# Design review: a nanobody against a Methanosarcinales transposase-related protein

The target was the transposase putative helix-turn-helix domain-containing protein from Methanosarcinales.

Target sequence, possibly a single domain: MHPTHPLTKGLSIVKIDSTRMLIAYKYRMYPDEGQREMFLKHFGACRFVYNLSLDQKIKTYETDKTTLSCYDLNAMLPDLKKEFEWLKEVNSQSLQQTNRNLDSAFKRFFREKKGFPKFKSRKNLLQTFGVPQNYIVDFDNNRVKLPKIGWIKTKLSKTFEGISKTATVSMTATGKFFISILVEDGKENRKRTIRI

Starting nanobody, numbered sequentially rather than by an antibody scheme: QWQLVESGGGLVQAGGSLRLSCTASGFTSPPYSMAWYRQTAGNEREWVAFINYYGNTYYAKSVKGRFTISRDNAKNTVYLQMNSLKPEDTAVYYCATFEFPPKKGLKIHWGQGTPVTVSS

Predicted starting complex, target first:
């Protein structure tokens, strides 16, 4: 007999140091029509901010030989929301996370010889937005609460313990939705109820 | 010294079409993101459409489905195709680009504007 352990299936494990690990837990989400619209707004808004920020980083470097920091880019978000009021419809922390993701992409380019960061397209096979905090995972009722969106039916087929970090919502080319939750576990083989 | 020059404005009857152009010049490299705004008398400029270097487009709700923004990177030119025009679209249309000077806030660089009048 082969017991299937849901906690180990599909896991990604990243060792930070000798005492800590990061594990990503991925679950299928089933938004209703209104929640699907909010997901699409978040994907679009985050793509808009990512592309505008990338554009400005390139332009600033070409003209002044200086690099806009993540702080510089996030400091512009209030003005962007004033100019593009539809950005106010999505979670502010998701917009900030987008600029942190861009900062990480540049670090990978400079430090790890990865490719230069690319502009994102609506036609990309994978669309994403981050939720760095203020989400709730309800294992008992198979749902996740996201800021500005509410409770979304989610197949929480496995539980986790540890410290929850950034979640990432994604849509595949076939229109399926997932949430990936990054969890830090300072000790192996633990039994805990995780609260966010 | 860079500048943005709009053209293609004019008088058109309701239901008609116009194509606006905005050419960027004087840059050492092309502007990466461009936008169209419009302004009626006594009101603030309002955003209409946005296009980035890669061709991703965004539209205000009032024009979505009727207006199309596009670009020709070889000519440093951005276009706004305006179809099914309504009297409410009457405005001066401005081309714009964006700058993020540190600690100074977002700056929007404007063209001179091209007037569009839509008659009943």

All structures and outcomes here were computed, not measured.

## 1. S29D/S33P

Both replacements lay in CDR1, where S29 hydrogen-bonded to target E62 and S33 grazed target L52 and D55. Predicted affinity decreased relative to the starting design, which remained the template, the best design so far. D29 only brushed target T63, while P33 packed against target L52. Losing the E62 bond may have contributed, but contacts also changed in CDR2.

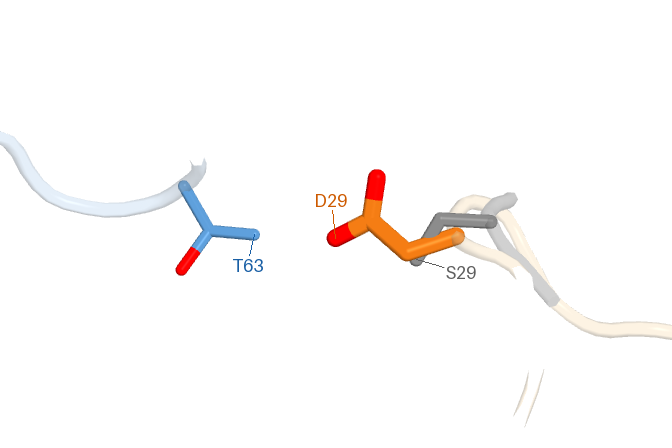
S29D near target T63, with the old binder laid onto the new pose (old side chain gray, new orange, target blue). In every panel, a dashed line is a polar contact in that particular model; the text follows the consensus of the predictions, so the two can differ.

## 2. Y54W

Y54 in CDR2 rested against target F119. For predicted binding, replacing it with tryptophan was harmful. W54 still met F119, so the contacts did not explain the loss, though the larger ring may have fitted less well.

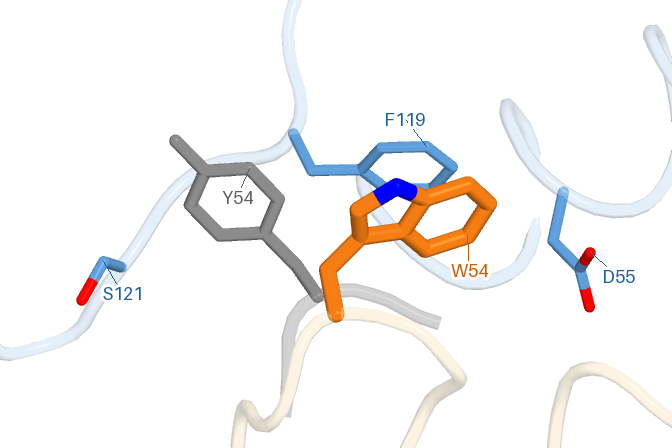
Y54W beside target D55, F119 and S121.

## 3. G105F

G105 in CDR3 made only glancing contact with target D79. With phenylalanine there, the binder was expected to underperform the template. The ring added no packing and may have restricted a loop that relied on glycine's flexibility.

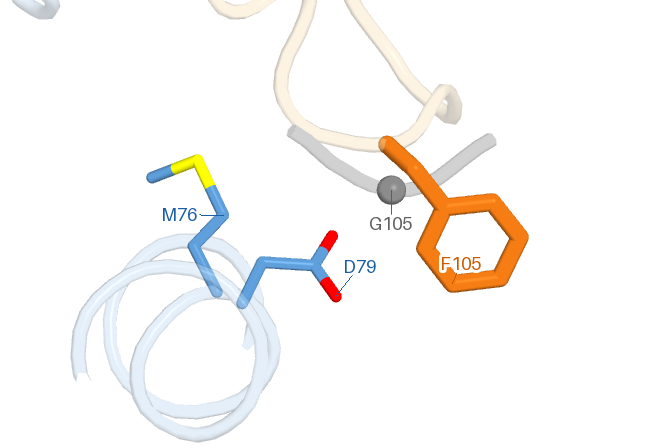
G105F near target M76 and D79.

## 4. N52T

N52 in CDR2 scarcely reached target N51. With threonine in its place, predicted affinity increased greatly, and this mutant became the template.

T52 packed against target L52 and D55 and hydrogen-bonded to D55. The pose shifted: binder Y53 gained a backbone hydrogen bond to D55 and packing against target K59, while binder Y32 reached target Q56. Binder N56 and Y58 lost their respective contacts with target K120 and W86. Threonine's compact pairing of methyl and hydroxyl probably suited the neighboring leucine and aspartate, letting CDR2 settle against the helix.

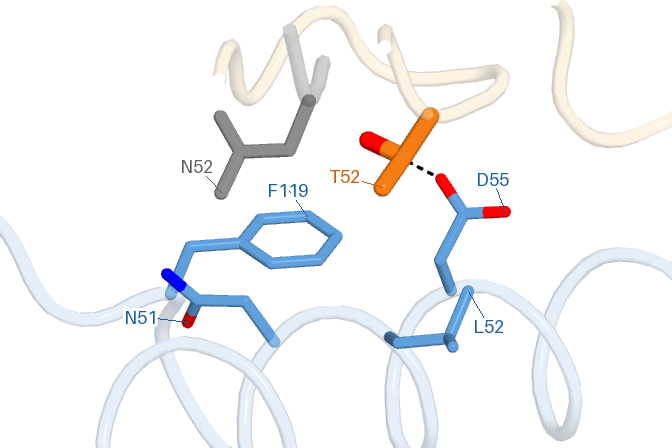
N52T among target N51, L52, D55 and F119.

## 5. P30D/Y54N

P30 in CDR1 grazed target K59. Binder Y54 now lay against target D55, I58 and F119, hydrogen-bonding to E62 and, through its backbone, to D55. For predicted binding, the pair was very harmful. D30 stayed peripheral, N54 kept only F119, and binder T52 lost its packing against target L52. Removing the aromatic ring was a plausible cause, although the loss of proline could also have mattered.

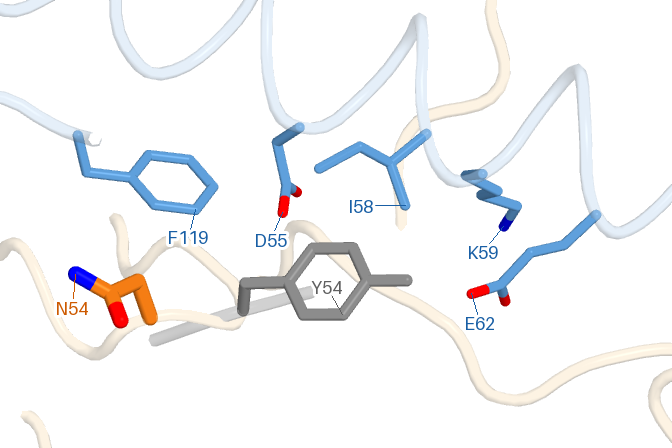
Y54N with target D55, I58, K59, E62 and F119.

## 6. Y53E/Y58I

In CDR2, Y53 leaned on target K59 and bonded to D55 through its backbone, while Y58 packed against target F48 and hydrogen-bonded to N51. With both replaced, the binder was predicted to fall far short of the template. No reliable pose emerged, so new contacts could not be read, and neither replacement could be singled out.

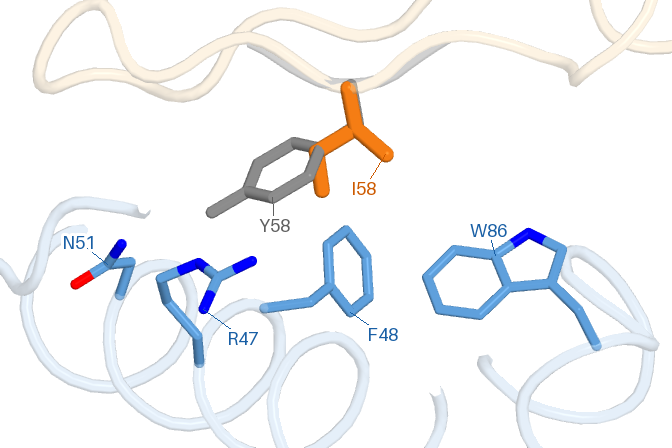
Y58I laid onto the earlier design's pose, near target R47, F48, N51 and W86.

## 7. F98R

F98 in CDR3 sat against target E83 and F84. With arginine there, modelled affinity decreased sharply. R98 formed a salt bridge with E83 and still touched F84, but binder F50, T52 and N56 lost packing against target F84, L52 and N51, respectively. The charge pair apparently could not make up for an aromatic ring beside this hydrophobic patch.

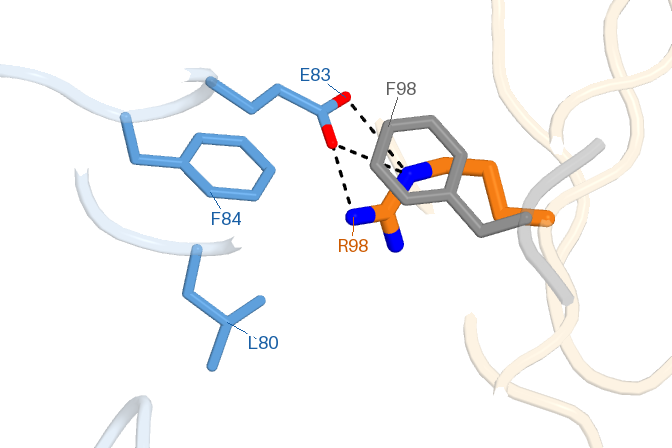
F98R beside target L80, E83 and F84.

## 8. P101I/K103G

In CDR3, P101 had no consistent target contact, and K103 only brushed target D72. For predicted binding, the pair was beneficial, and it joined N52T in the template.

I101 also lacked a steady partner, but the G103 backbone hydrogen-bonded to D72. Binder P102 gained packing against D72, as did binder L106 against target L80. Binder Y53 gained a hydrogen bond to target K59, while binder Y58 lost its bond to target N51. Removing a proline and adding a glycine may have let the loop fit more closely, though neither replacement was tested alone.

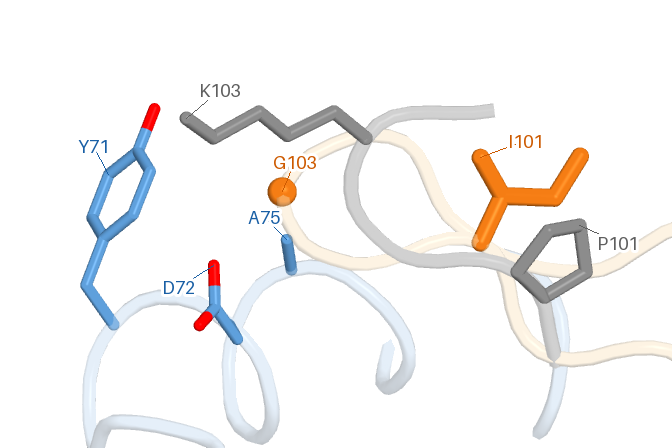
P101I/K103G near target Y71, D72 and A75.

## 9. P31N

P31 in CDR1 had no lasting contact with the target. With asparagine there, the binder was expected to track the template closely, and the replacement was not kept. N31 hydrogen-bonded to target Q56 and T60, while binder F100 lost target L52. The new bonds may only have repaid the cost of displacing water.

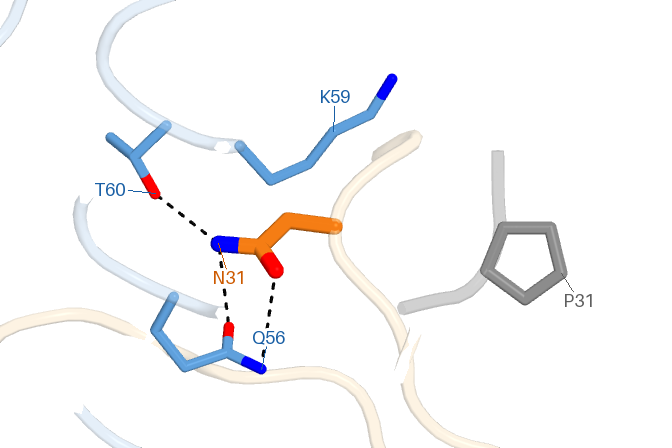
P31N near target Q56, K59 and T60, with the old binder laid onto the new pose.

## 10. S33P

S33 in CDR1 lightly touched target L52 and Q56. With proline as the sole replacement, predicted affinity matched that of the template, which stayed unchanged. P33 packed against both residues, suggesting room for a small ring but little reward for filling it.

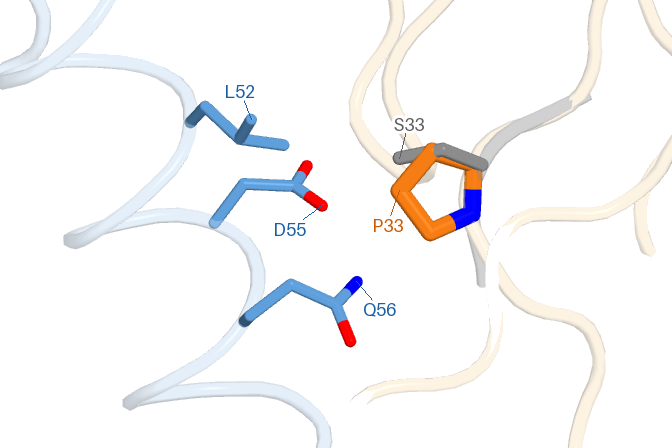
S33P beside target L52, D55 and Q56.

## 11. S33P/Y54H

This mutant replaced both S33, at the edge of target L52 and Q56, and Y54, which contacted target D55, I58, K59, E62 and F119. For predicted binding, the pair was inconsequential and was not carried forward. P33 packed as before. H54 lost K59 and E62 but kept the rest and added a side-chain hydrogen bond to D55. Since S33P alone was neutral, histidine appeared an adequate substitute, and the E62 bond dispensable.

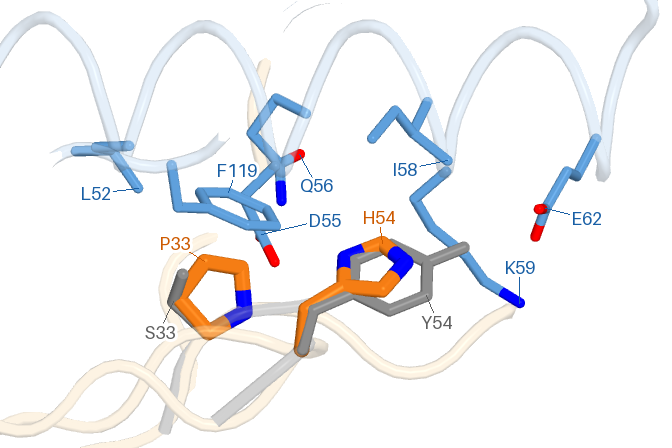
S33P/Y54H with target L52, D55, Q56, I58, K59, E62 and F119.

## 12. Y32E

Y32 in CDR1 lay across target Q56, K59 and T60. With glutamate there, the binder was predicted to keep pace with the template, which was retained. E32 still packed against Q56 and K59 but formed no salt bridge with the lysine. An aromatic ring seemed unnecessary here.

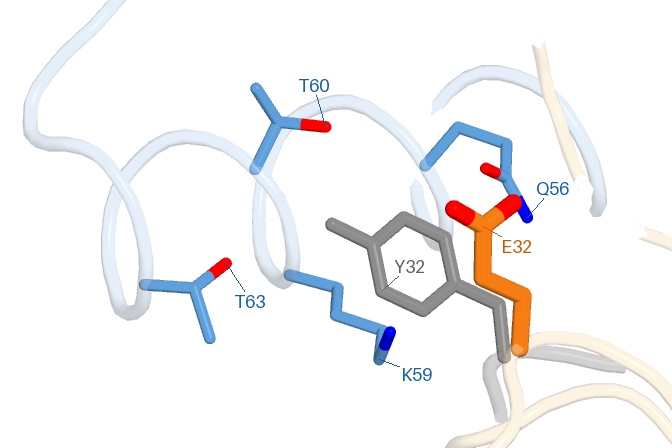
Y32E near target Q56, K59, T60 and T63.

## 13. M34A/F100I

M34 in CDR1 had no regular target partner, whereas F100 in CDR3 nestled among target L52, Q56, M76 and L80. The mutant's computed affinity was about equal to the template's, and neither replacement was kept. A34 stayed out of contact, while I100 kept Q56 and M76 and traded L52 and L80 for target L68. This largely hydrophobic patch seemed able to accept different packing.

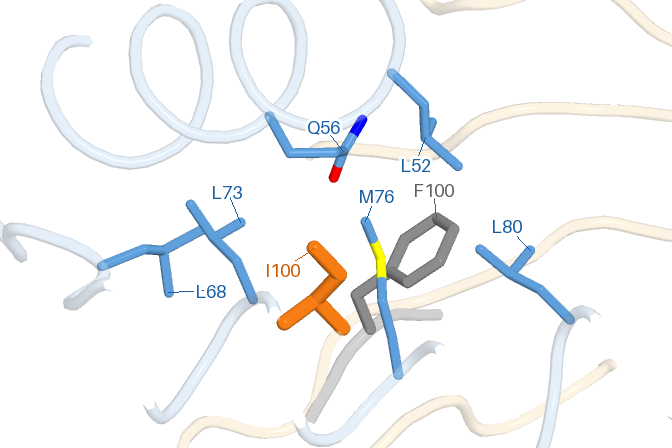
F100I among target L52, Q56, L68, L73, M76 and L80.

## 14. S29D/Y32L

In CDR1, S29 skimmed target T63, and Y32 covered target Q56, K59 and T60. For predicted binding, the replacements made little difference, and the template stood. D29 packed against T63, and L32 held Q56 and K59, again suggesting that this loop tolerated varied chemistry.

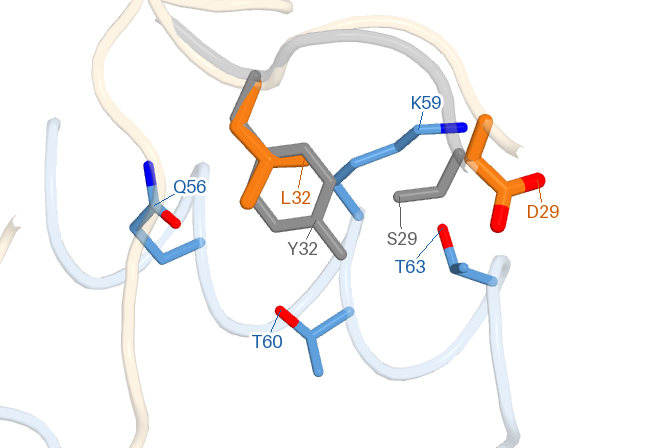
S29D/Y32L beside target Q56, K59, T60 and T63.

## 15. N56V/Y58E

In CDR2, N56 rested on target N51 and Y58 on target F48. With both replacements included, the binder was expected to underperform the template. V56 and E58 kept those partners, and V56 added target F119, but binder Y53 lost its bond to target K59 and binder F98 its packing against target E83. A carboxylate probably suited F48 less than a ring did, though valine's share was unresolved.

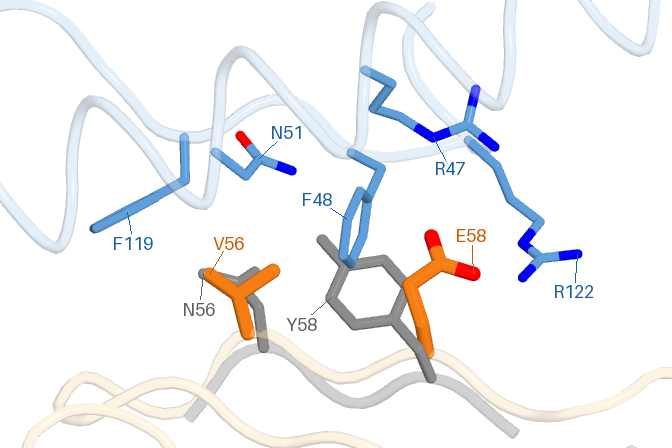
N56V/Y58E with target R47, F48, N51, F119 and R122.

## 16. S29Q/L106K

S29 in CDR1 just reached target T63. L106 in CDR3 packed against target D79 and L80, its backbone hydrogen-bonding to D79. Predicted affinity fell far below the template's. Q29 packed against T63, and K106 formed a salt bridge with target E83 but lost L80 and the backbone bond. Binder F98 and F100 also lost hydrophobic contacts. Disturbed CDR3 packing seemed the likeliest cause, although L106K was not isolated.

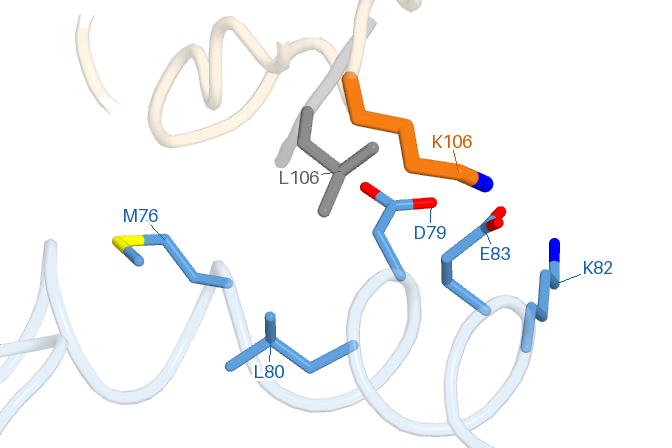
L106K near target M76, D79, L80, K82 and E83.

## 17. Y58E/F100L

Y58 in CDR2 met target F48, and F100 in CDR3 met target L52, Q56, M76 and L80. For predicted binding, replacing both was harmful. E58 kept F48 and formed a salt bridge with target R47. L100 gained a backbone bond to Q56 and exchanged L52 and L80 for target L68 and L73. Both mutants carrying Y58E fared worse, which cast suspicion on the glutamate without proving it responsible.

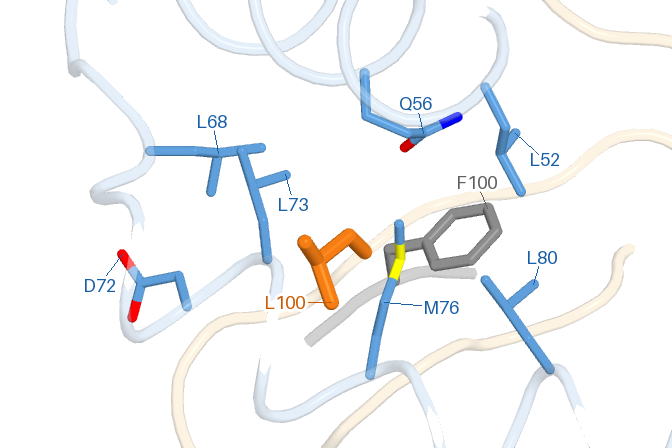
F100L among target L52, Q56, L68, D72, L73, M76 and L80.

## The final design and what the target wants

The best design was N52T/P101I/K103G, predicted to bind far better than the start, with a confidently modelled interface.

Final sequence: QWQLVESGGGLVQAGGSLRLSCTASGFTSPPYSMAWYRQTAGNEREWVAFITYYGNTYYAKSVKGRFTISRDNAKNTVYLQMNSLKPEDTAVYYCATFEFIPGKGLKIHWGQGTPVTVSS

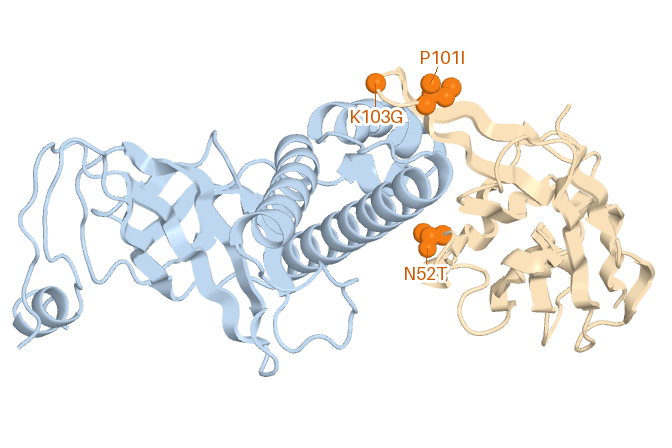
The final complex, with the target pale blue, the binder pale orange and the side chains that differ from the start as orange spheres.

The predictions favored a binder that held the target's helices mainly through CDR2 and CDR3. The clearest preference was for a small residue able both to pack and to hydrogen-bond, T52, against target L52 and D55. Binder position 54 appeared to need a modest ring near target I58 and F119: tyrosine or histidine served, whereas tryptophan fared worse in the starting pose. Binder Y53 and Y58 seemed worth keeping against target K59 and F48, though that evidence came only from paired replacements.

In CDR3, the predictions favored hydrophobic side chains at 98, 100 and 106, facing target M76, L80 and F84, together with the I101/G103 pair, in which glycine's backbone bonded to target D72. Binder Y37, W47, F50 and I108 also made contacts around target E83 and F84 but were never varied. CDR1 accepted several replacements without gain.

The predictions argued against bulk at binder position 105 and, above all, against exchanging hydrophobic packing for charge. Every mutant that gained a salt bridge to target E83 or R47 was predicted to bind more weakly than its template.